Substitutions in a minibinder against a Bacteroidota acyltransferase

The surface this binder covered was a pair of short strands and their adjoining loops near the N-terminus of a Bacteroidota acyltransferase. The binder had 93 residues. All structures were computed, and every binding outcome is a prediction drawn from them, not a measurement.

Target: MIGKNATLEVGSGYINNNVEIHCCSSIKIGNKIAIAKRVTIRDSDTHVIDGDKERASLPIEIGNKVWIGTGAMVLKGVKIGDGAIIAAGAIVTKDVPAGCMAGGVPAKIIKRDVTWS

Starting binder: QSERRELRLYFNGLQPIPVGDRLVEFERIRITPEGLEIFLVVAPEDADEVIEKASSNININNGDRRLTKPSKVEIEPISDDLVRIRLVYDLSQ

The predicted pose of the binder on its target:
Amino acid sequence: MIGKNATLEVGSGYINNNVEIHCCSSIKIGNKIAIAKRVTIRDSDTHVIDGDKERASLPIEIGNKVWIGTGAMVLKGVKIGDGAIIAAGAIVTKDVPAGCMAGGVPAKIIKRDVTWS
Amino acid sequence: QSERRELRLYFNGLQPIPVGDRLVEFERIRITPEGLEIFLVVAPEDADEVIEKASSNININNGDRRLTKPSKVEIEPISDDLVRIRLVYDLSQ
């Protein structure tokens, strides 16, 4: 009697302490990822906004070699491209292109063509 | 009309498992009808140590319920040098 409507897949990498993954639809995370302490990744709102039940839960896709900084949040429907960096404390409400660094509340692109190791 | 369940997983550590002076990373985590599945790939001689250490390096809650030990542990050879360990944690109840 496992939750057969929600799907979660996470590839290789590292998930630190106090990370919450709240999955109601679909969350897919690639390989070589680094998820820092106190990160929240959730693909659903608790309540329905503007009566839009179809958008209350939207899938999250996170690519390979993504670093998600301490205390960041990734919200419904977001796609994060390969190699992206999410700055500590950021609240990501929109897609982050591959190789970009996003930060802030709400997160915005603050640097392009980044690498990390 | 399908049943819909939310999954609230709290990770209080999913860290590489030390084996000697090496670190064994998790290969994959997924949810299936059998539960939460965690995969690792190791040398055959390391499998028992990795399984034993998993409890201290895999600290996950499903909501308020701590997942203390796997309901199933499988070891599958994938080459002469490597096996895949599949740990299944029961998410029901």

Substitutions always refer to the binder. Each mutant was made from the running best, initially the starting design, and compared with it.

1. Put simply, L7S, L14Y and Q15N were predicted to make the binder stick less tightly. S7 kept the backbone hydrogen bond to target C23 but lost the leucine's contact with target A6. Y14 gave up both packing and backbone bonding with target I15, while N15, like the glutamine, only grazed target N17. Losing the leucines' nonpolar contacts probably outweighed small gains elsewhere.

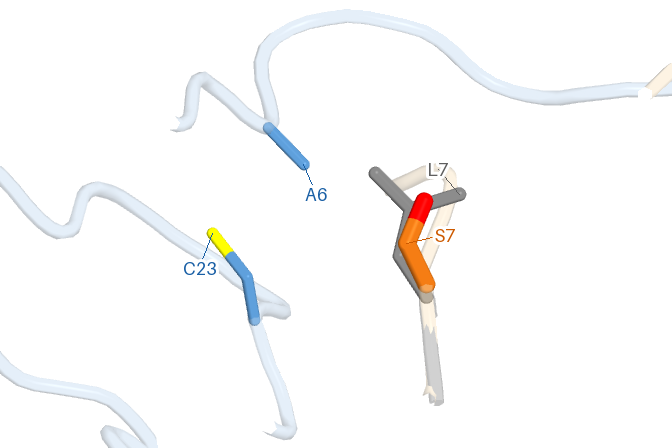
L7S beside target A6 and C23, with the old side chain gray, the new one orange and target residues blue. In every panel, a dashed line is a polar contact in that particular model; the text counts only contacts that most of the models share.

2. The complex with the I29L, R30I mutant was modelled as far tighter, and this became the running best. Both positions lay in the binder's fourth strand. L29 kept the backbone bond to target V10 and added packing against target L8 and V10, while I30 rested against target E9 as the arginine had. Burying more nonpolar surface was a plausible cause, though neither substitution was tested alone.

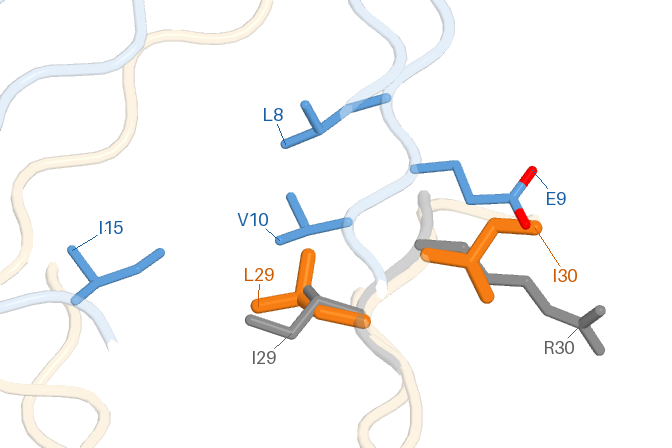
I29L and R30I with target L8, E9, V10 and I15.

3. From what the model said, E3H with R5G likely diminished binding. In the binder's N-terminal loop, E3 had brushed target G3, K4 and N5, whereas H3 made no lasting contact. G5 traded the arginine's glancing contacts for a backbone bond to target A6, but binder R8 lost its salt bridge to target E20. The pair was dropped.

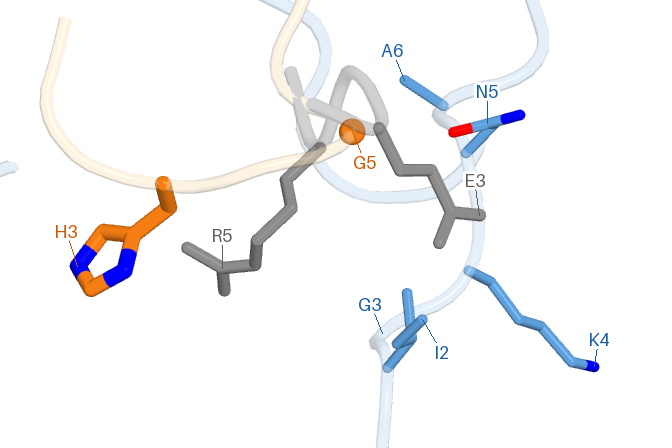
R5G and E3H near target I2, G3, K4, N5 and A6.

4. The R5G, I31V mutant was predicted to bind more avidly than the running best, and both substitutions were kept. G5 again bonded to the backbone of target A6, and V31 preserved the isoleucine's backbone bond and packing with target L8. Binder G13 gained a backbone bond to target N16, and binder L7 and P33 settled against target C23 and N5, although binder L29 left target L8. The R8 salt bridge vanished here too, so it seemed dispensable, and the previous setback may have owed more to E3H.

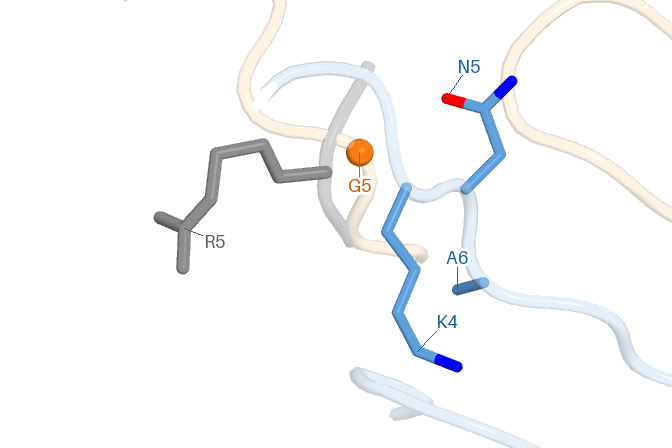
R5G beside target K4, N5 and A6.

5. In short, R8F with L67V was expected to loosen the binder's hold. F8, in the first strand, lay against target H22 just as the arginine had, and loop position 67 stayed clear of the target. Despite some new contacts, binder G13 and L14 lost their backbone bonds to target N16 and I15, and binder F11 left target V19, suggesting a poorer fit along that edge.

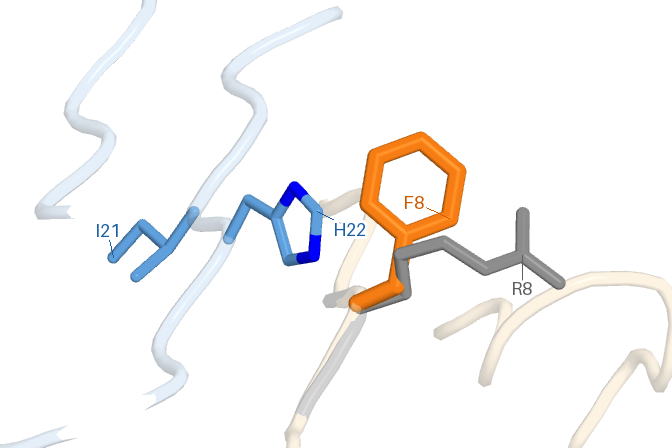
R8F with target I21 and H22.

6. Pairing R8F with I17V also gave a complex computed to be weaker than the running best. F8 again added nothing beyond the existing contact with target H22, and position 17 was off the interface. Binder G13 again lost its bond to target N16. Two setbacks with different partners pointed toward the rigid phenyl ring, without isolating it.

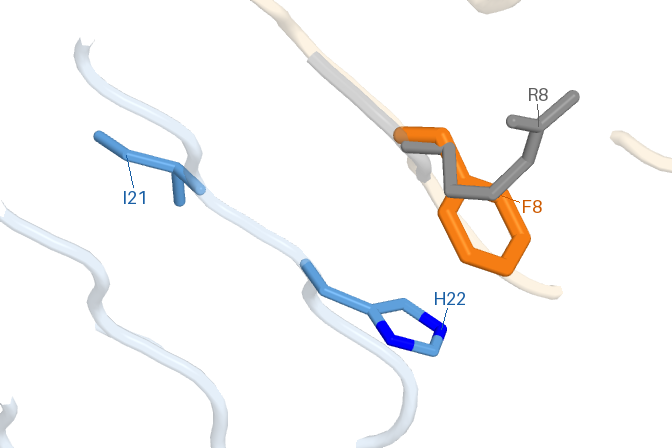
R8F, from the mutant carrying I17V, with target I21 and H22.

7. According to the model, F26Y, S55I and I75V likely enhanced binding, and all three were carried forward. Binder F26 had lain along the target from V10 to Y14, yet Y26 only skimmed target S12 and G13. Position 55, in the helix, and position 75, in a strand, did not engage the target. The contacts did not explain the gain, which may have come through the binder's own fold.

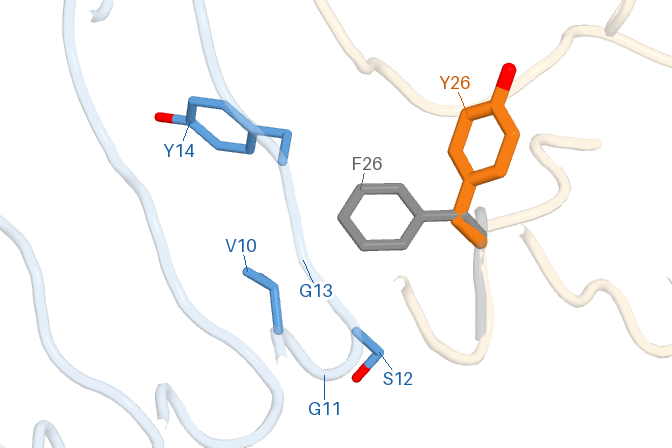
F26Y alongside target V10, G11, S12, G13 and Y14.

8. The L9Q, E25D mutant was predicted to bind far less avidly. Q9 retained the leucine's backbone bond to target I21, and the shorter D25 lost only faint contacts with target S12 and G13. Binder N12 and P33 also lost their packing against target N17 and N5. These changes were modest for such a drop, but a polar amide beside the target's nonpolar I21 may have been costly to bury.

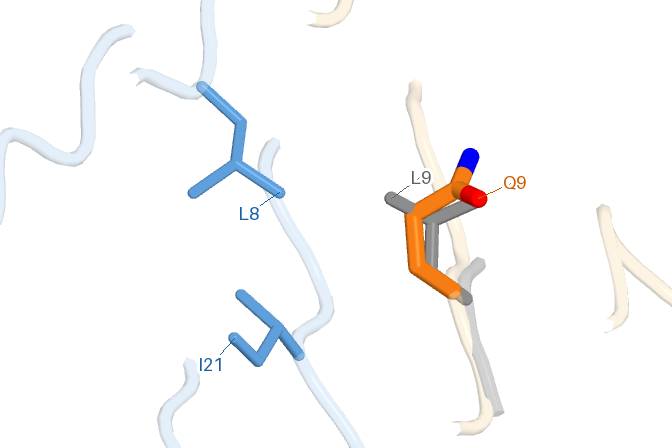
L9Q near target L8 and I21.

9. Simply put, F11V with V31L made the modelled binder stick far less tightly. Binder F11 had spanned target I15, V19 and I21. Valine kept the backbone bonds to target N18 and V19, but its side chain reached only I15. L31 contacted target L8 as before, and binder G5 and G13 lost backbone bonds. Uncovering the hydrophobic patch beneath the ring was the likelier cause.

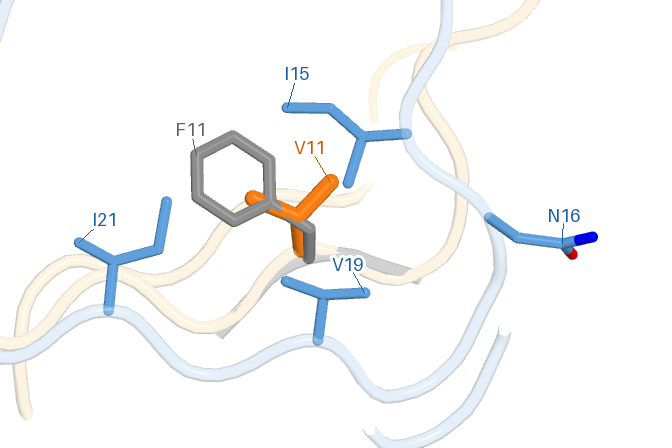
F11V with target I15, N16, V19 and I21.

10. The complex with the V31A, E34Y mutant was predicted to be about as tight as the running best, which stayed in place. A31 kept its backbone bond to target L8 but no longer packed against it. Y34 reached target N5, which the glutamate had not, and binder L29 shifted from target V10 to L8. Gains and losses may have cancelled.

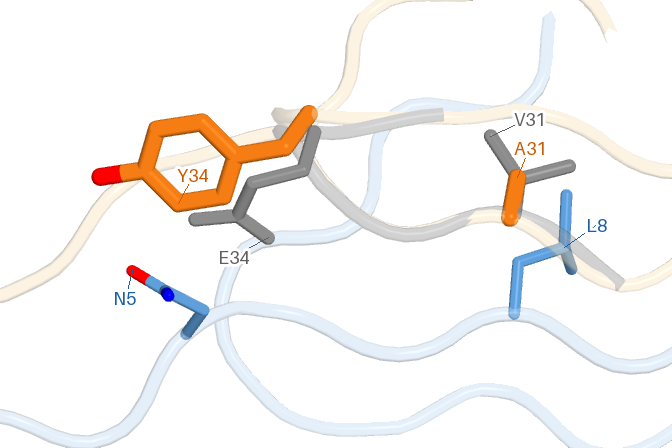
V31A and E34Y with target N5 and L8.

11. Going by the model, L7E, L14E and R28Q likely diminished binding severely. Binder L7 had covered target A6 and C23, L14 had covered target I15, and R28 had leaned on target E9. The mutant could not be placed reliably, so its contacts were unknown. Putting carboxylates against nonpolar surface was a reasonable suspect, consistent with the first mutant, which also lost both leucines.

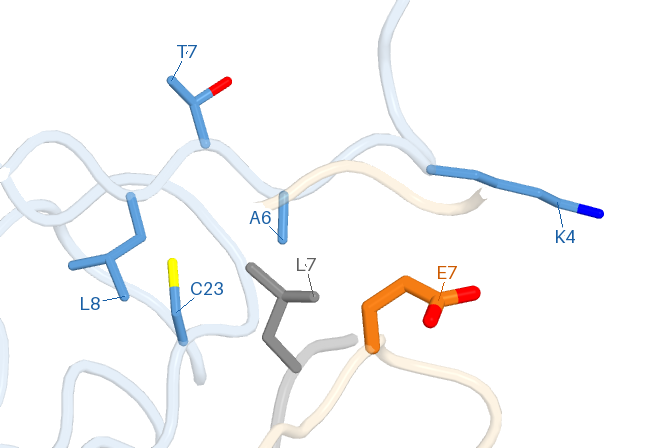
L7E near target K4, A6, T7, L8 and C23.

12. The I30V, L36M, K72R mutant was expected to bind about as well as the running best and was not kept. Binder I30 by now only grazed target L8 and E9, and V30 sat against E9. Positions 36 and 72 stayed away from the target. All three substitutions conserved side-chain character, which fitted the lack of change.

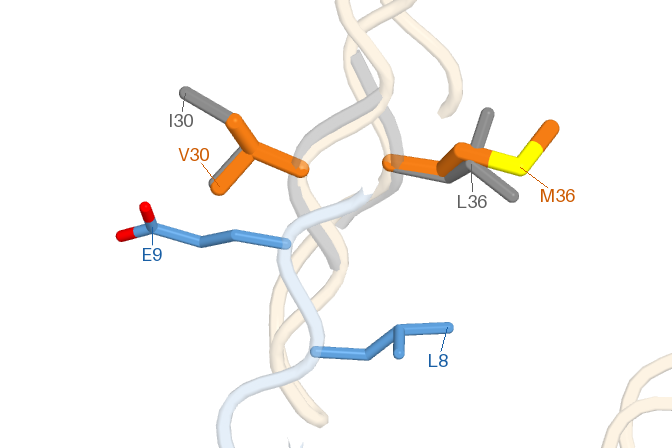
I30V and L36M, with target L8 and E9.

13. Put plainly, N12K with V31I was predicted to weaken the binder's grip. Binder N12 had nestled against target N17, whereas the longer lysine merely brushed target N17 and N18. I31 contacted target L8 as valine had, but binder G13 lost its bond to target N16 and binder L29 slipped off target V10. Either the lysine or the return to a bulkier residue at 31 could have been responsible.

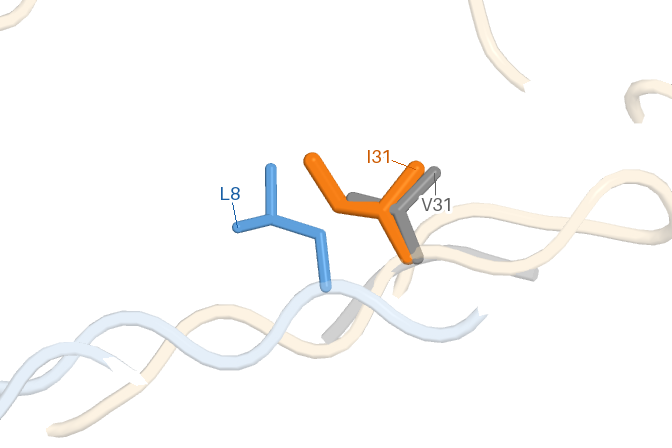
V31I beside target L8.

14. The complex with the L9V, F11S mutant was computed to be far weaker. V9 touched target L8 but lost the backbone bond to target I21. S11 lost the ring's packing against target I15, V19 and I21, along with the backbone bonds to target N18 and V19. The first strand's pairing largely came apart, suggesting that it relied on large hydrophobic side chains to hold it there.

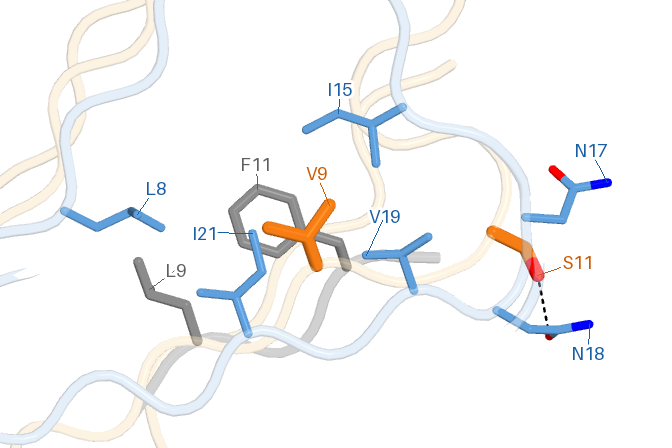
F11S and L9V, with the old binder laid onto the new pose, near target L8, I15, N17, N18, V19 and I21.

15. From what the model said, G5Q with R8L likely had no effect on binding, so the running best stood. Q5 kept the backbone bond to target A6, which therefore did not require glycine. L8 on the binder touched target E20 as well as H22. Position 8 apparently could do without a positive charge, making shape the more plausible problem with phenylalanine.

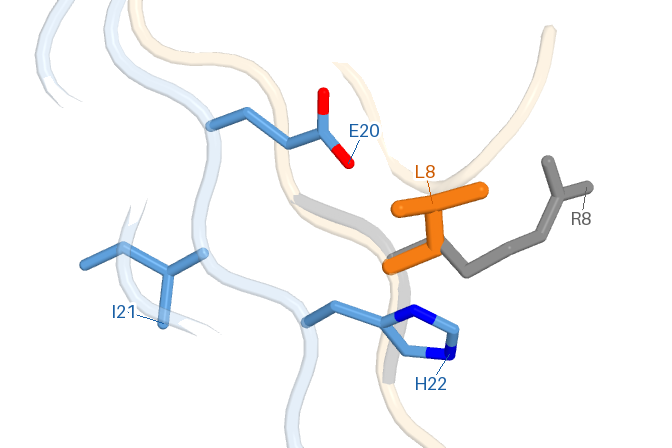
R8L with target E20, I21 and H22.

16. The G5W, L29W mutant was expected to bind far less avidly. W5 lost the backbone bond to target A6 and lay against target M1 and G3 instead. W29 kept its bond to target V10 and extended its packing to target L8, I15 and I21. Broader contact was not enough: one indole may have crowded the hydrophobic patch, or the other displaced the N-terminal loop.

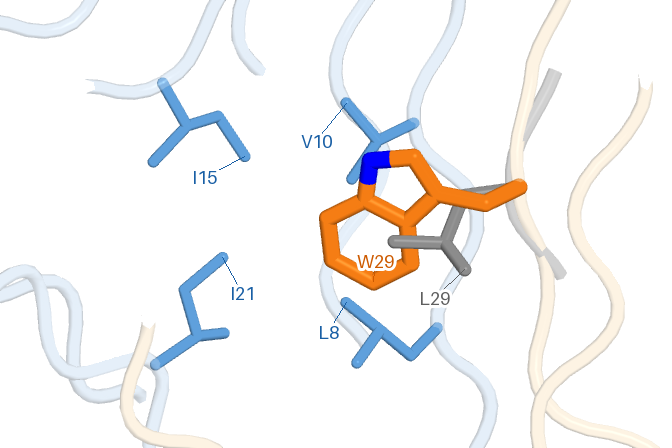
L29W among target L8, V10, I15 and I21.

17. In brief, E6D with Y26D was predicted to make the binder stick far less tightly. D6 still touched target C24, while D26 lost the tyrosine's light contact with target S12 and G13. Binder G5 and G13 lost their backbone bonds to target A6 and N16, and binder N12 left target N17. Replacing an aromatic ring with a small charged group may have unsettled the binder, though E6D could have contributed.

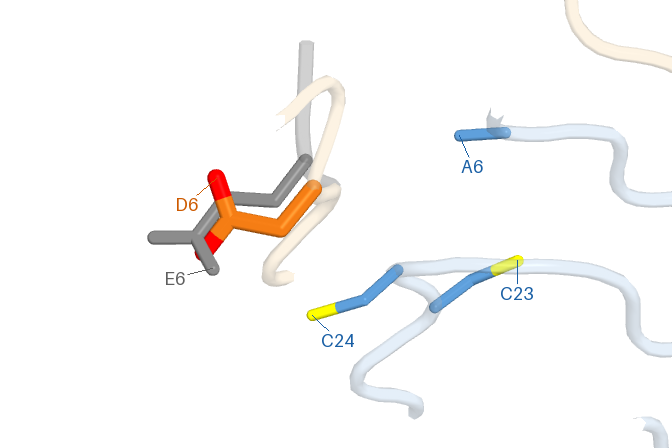
E6D near target A6, C23 and C24.

The best design overall was mutant 7, carrying R5G, F26Y, I29L, R30I, I31V, S55I and I75V. It was predicted to bind far better than the start, with a confidently modelled interface.

Final binder: QSERGELRLYFNGLQPIPVGDRLVEYERLIVTPEGLEIFLVVAPEDADEVIEKAISNININNGDRRLTKPSKVEVEPISDDLVRIRLVYDLSQ

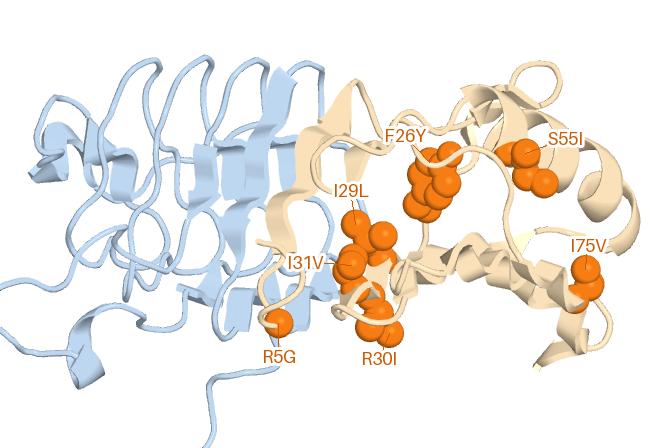
The final complex, with the target pale blue, the binder pale orange and side chains that differ from the start as orange spheres.

For this target, the predictions favored backbone pairing along two edges. Binder L7, L9, F11, G13 and L14 bonded to the stretch from target I15 to C23. Binder E27, L29 and V31 bonded to target S12, V10 and L8, with binder G5 adding a bond to target A6.

Alongside those bonds, they favored nonpolar side chains of the right size: binder F11 over target I15, V19 and I21, leucines at binder positions 7, 9, 14 and 29, and a compact valine at 31. An aromatic residue at binder position 26 and asparagine at 12 appeared worth keeping. Binder positions 5, 8 and 30 had more latitude, accepting glutamine, leucine and valine respectively.

The predictions disfavored mutants with polar or charged residues at binder positions 7, 9 or 14, small ones at 11, phenylalanine at 8, aspartates at 6 and 26, or tryptophans at 5 and 29. Because substitutions always came in groups, these single-position preferences remained inferences.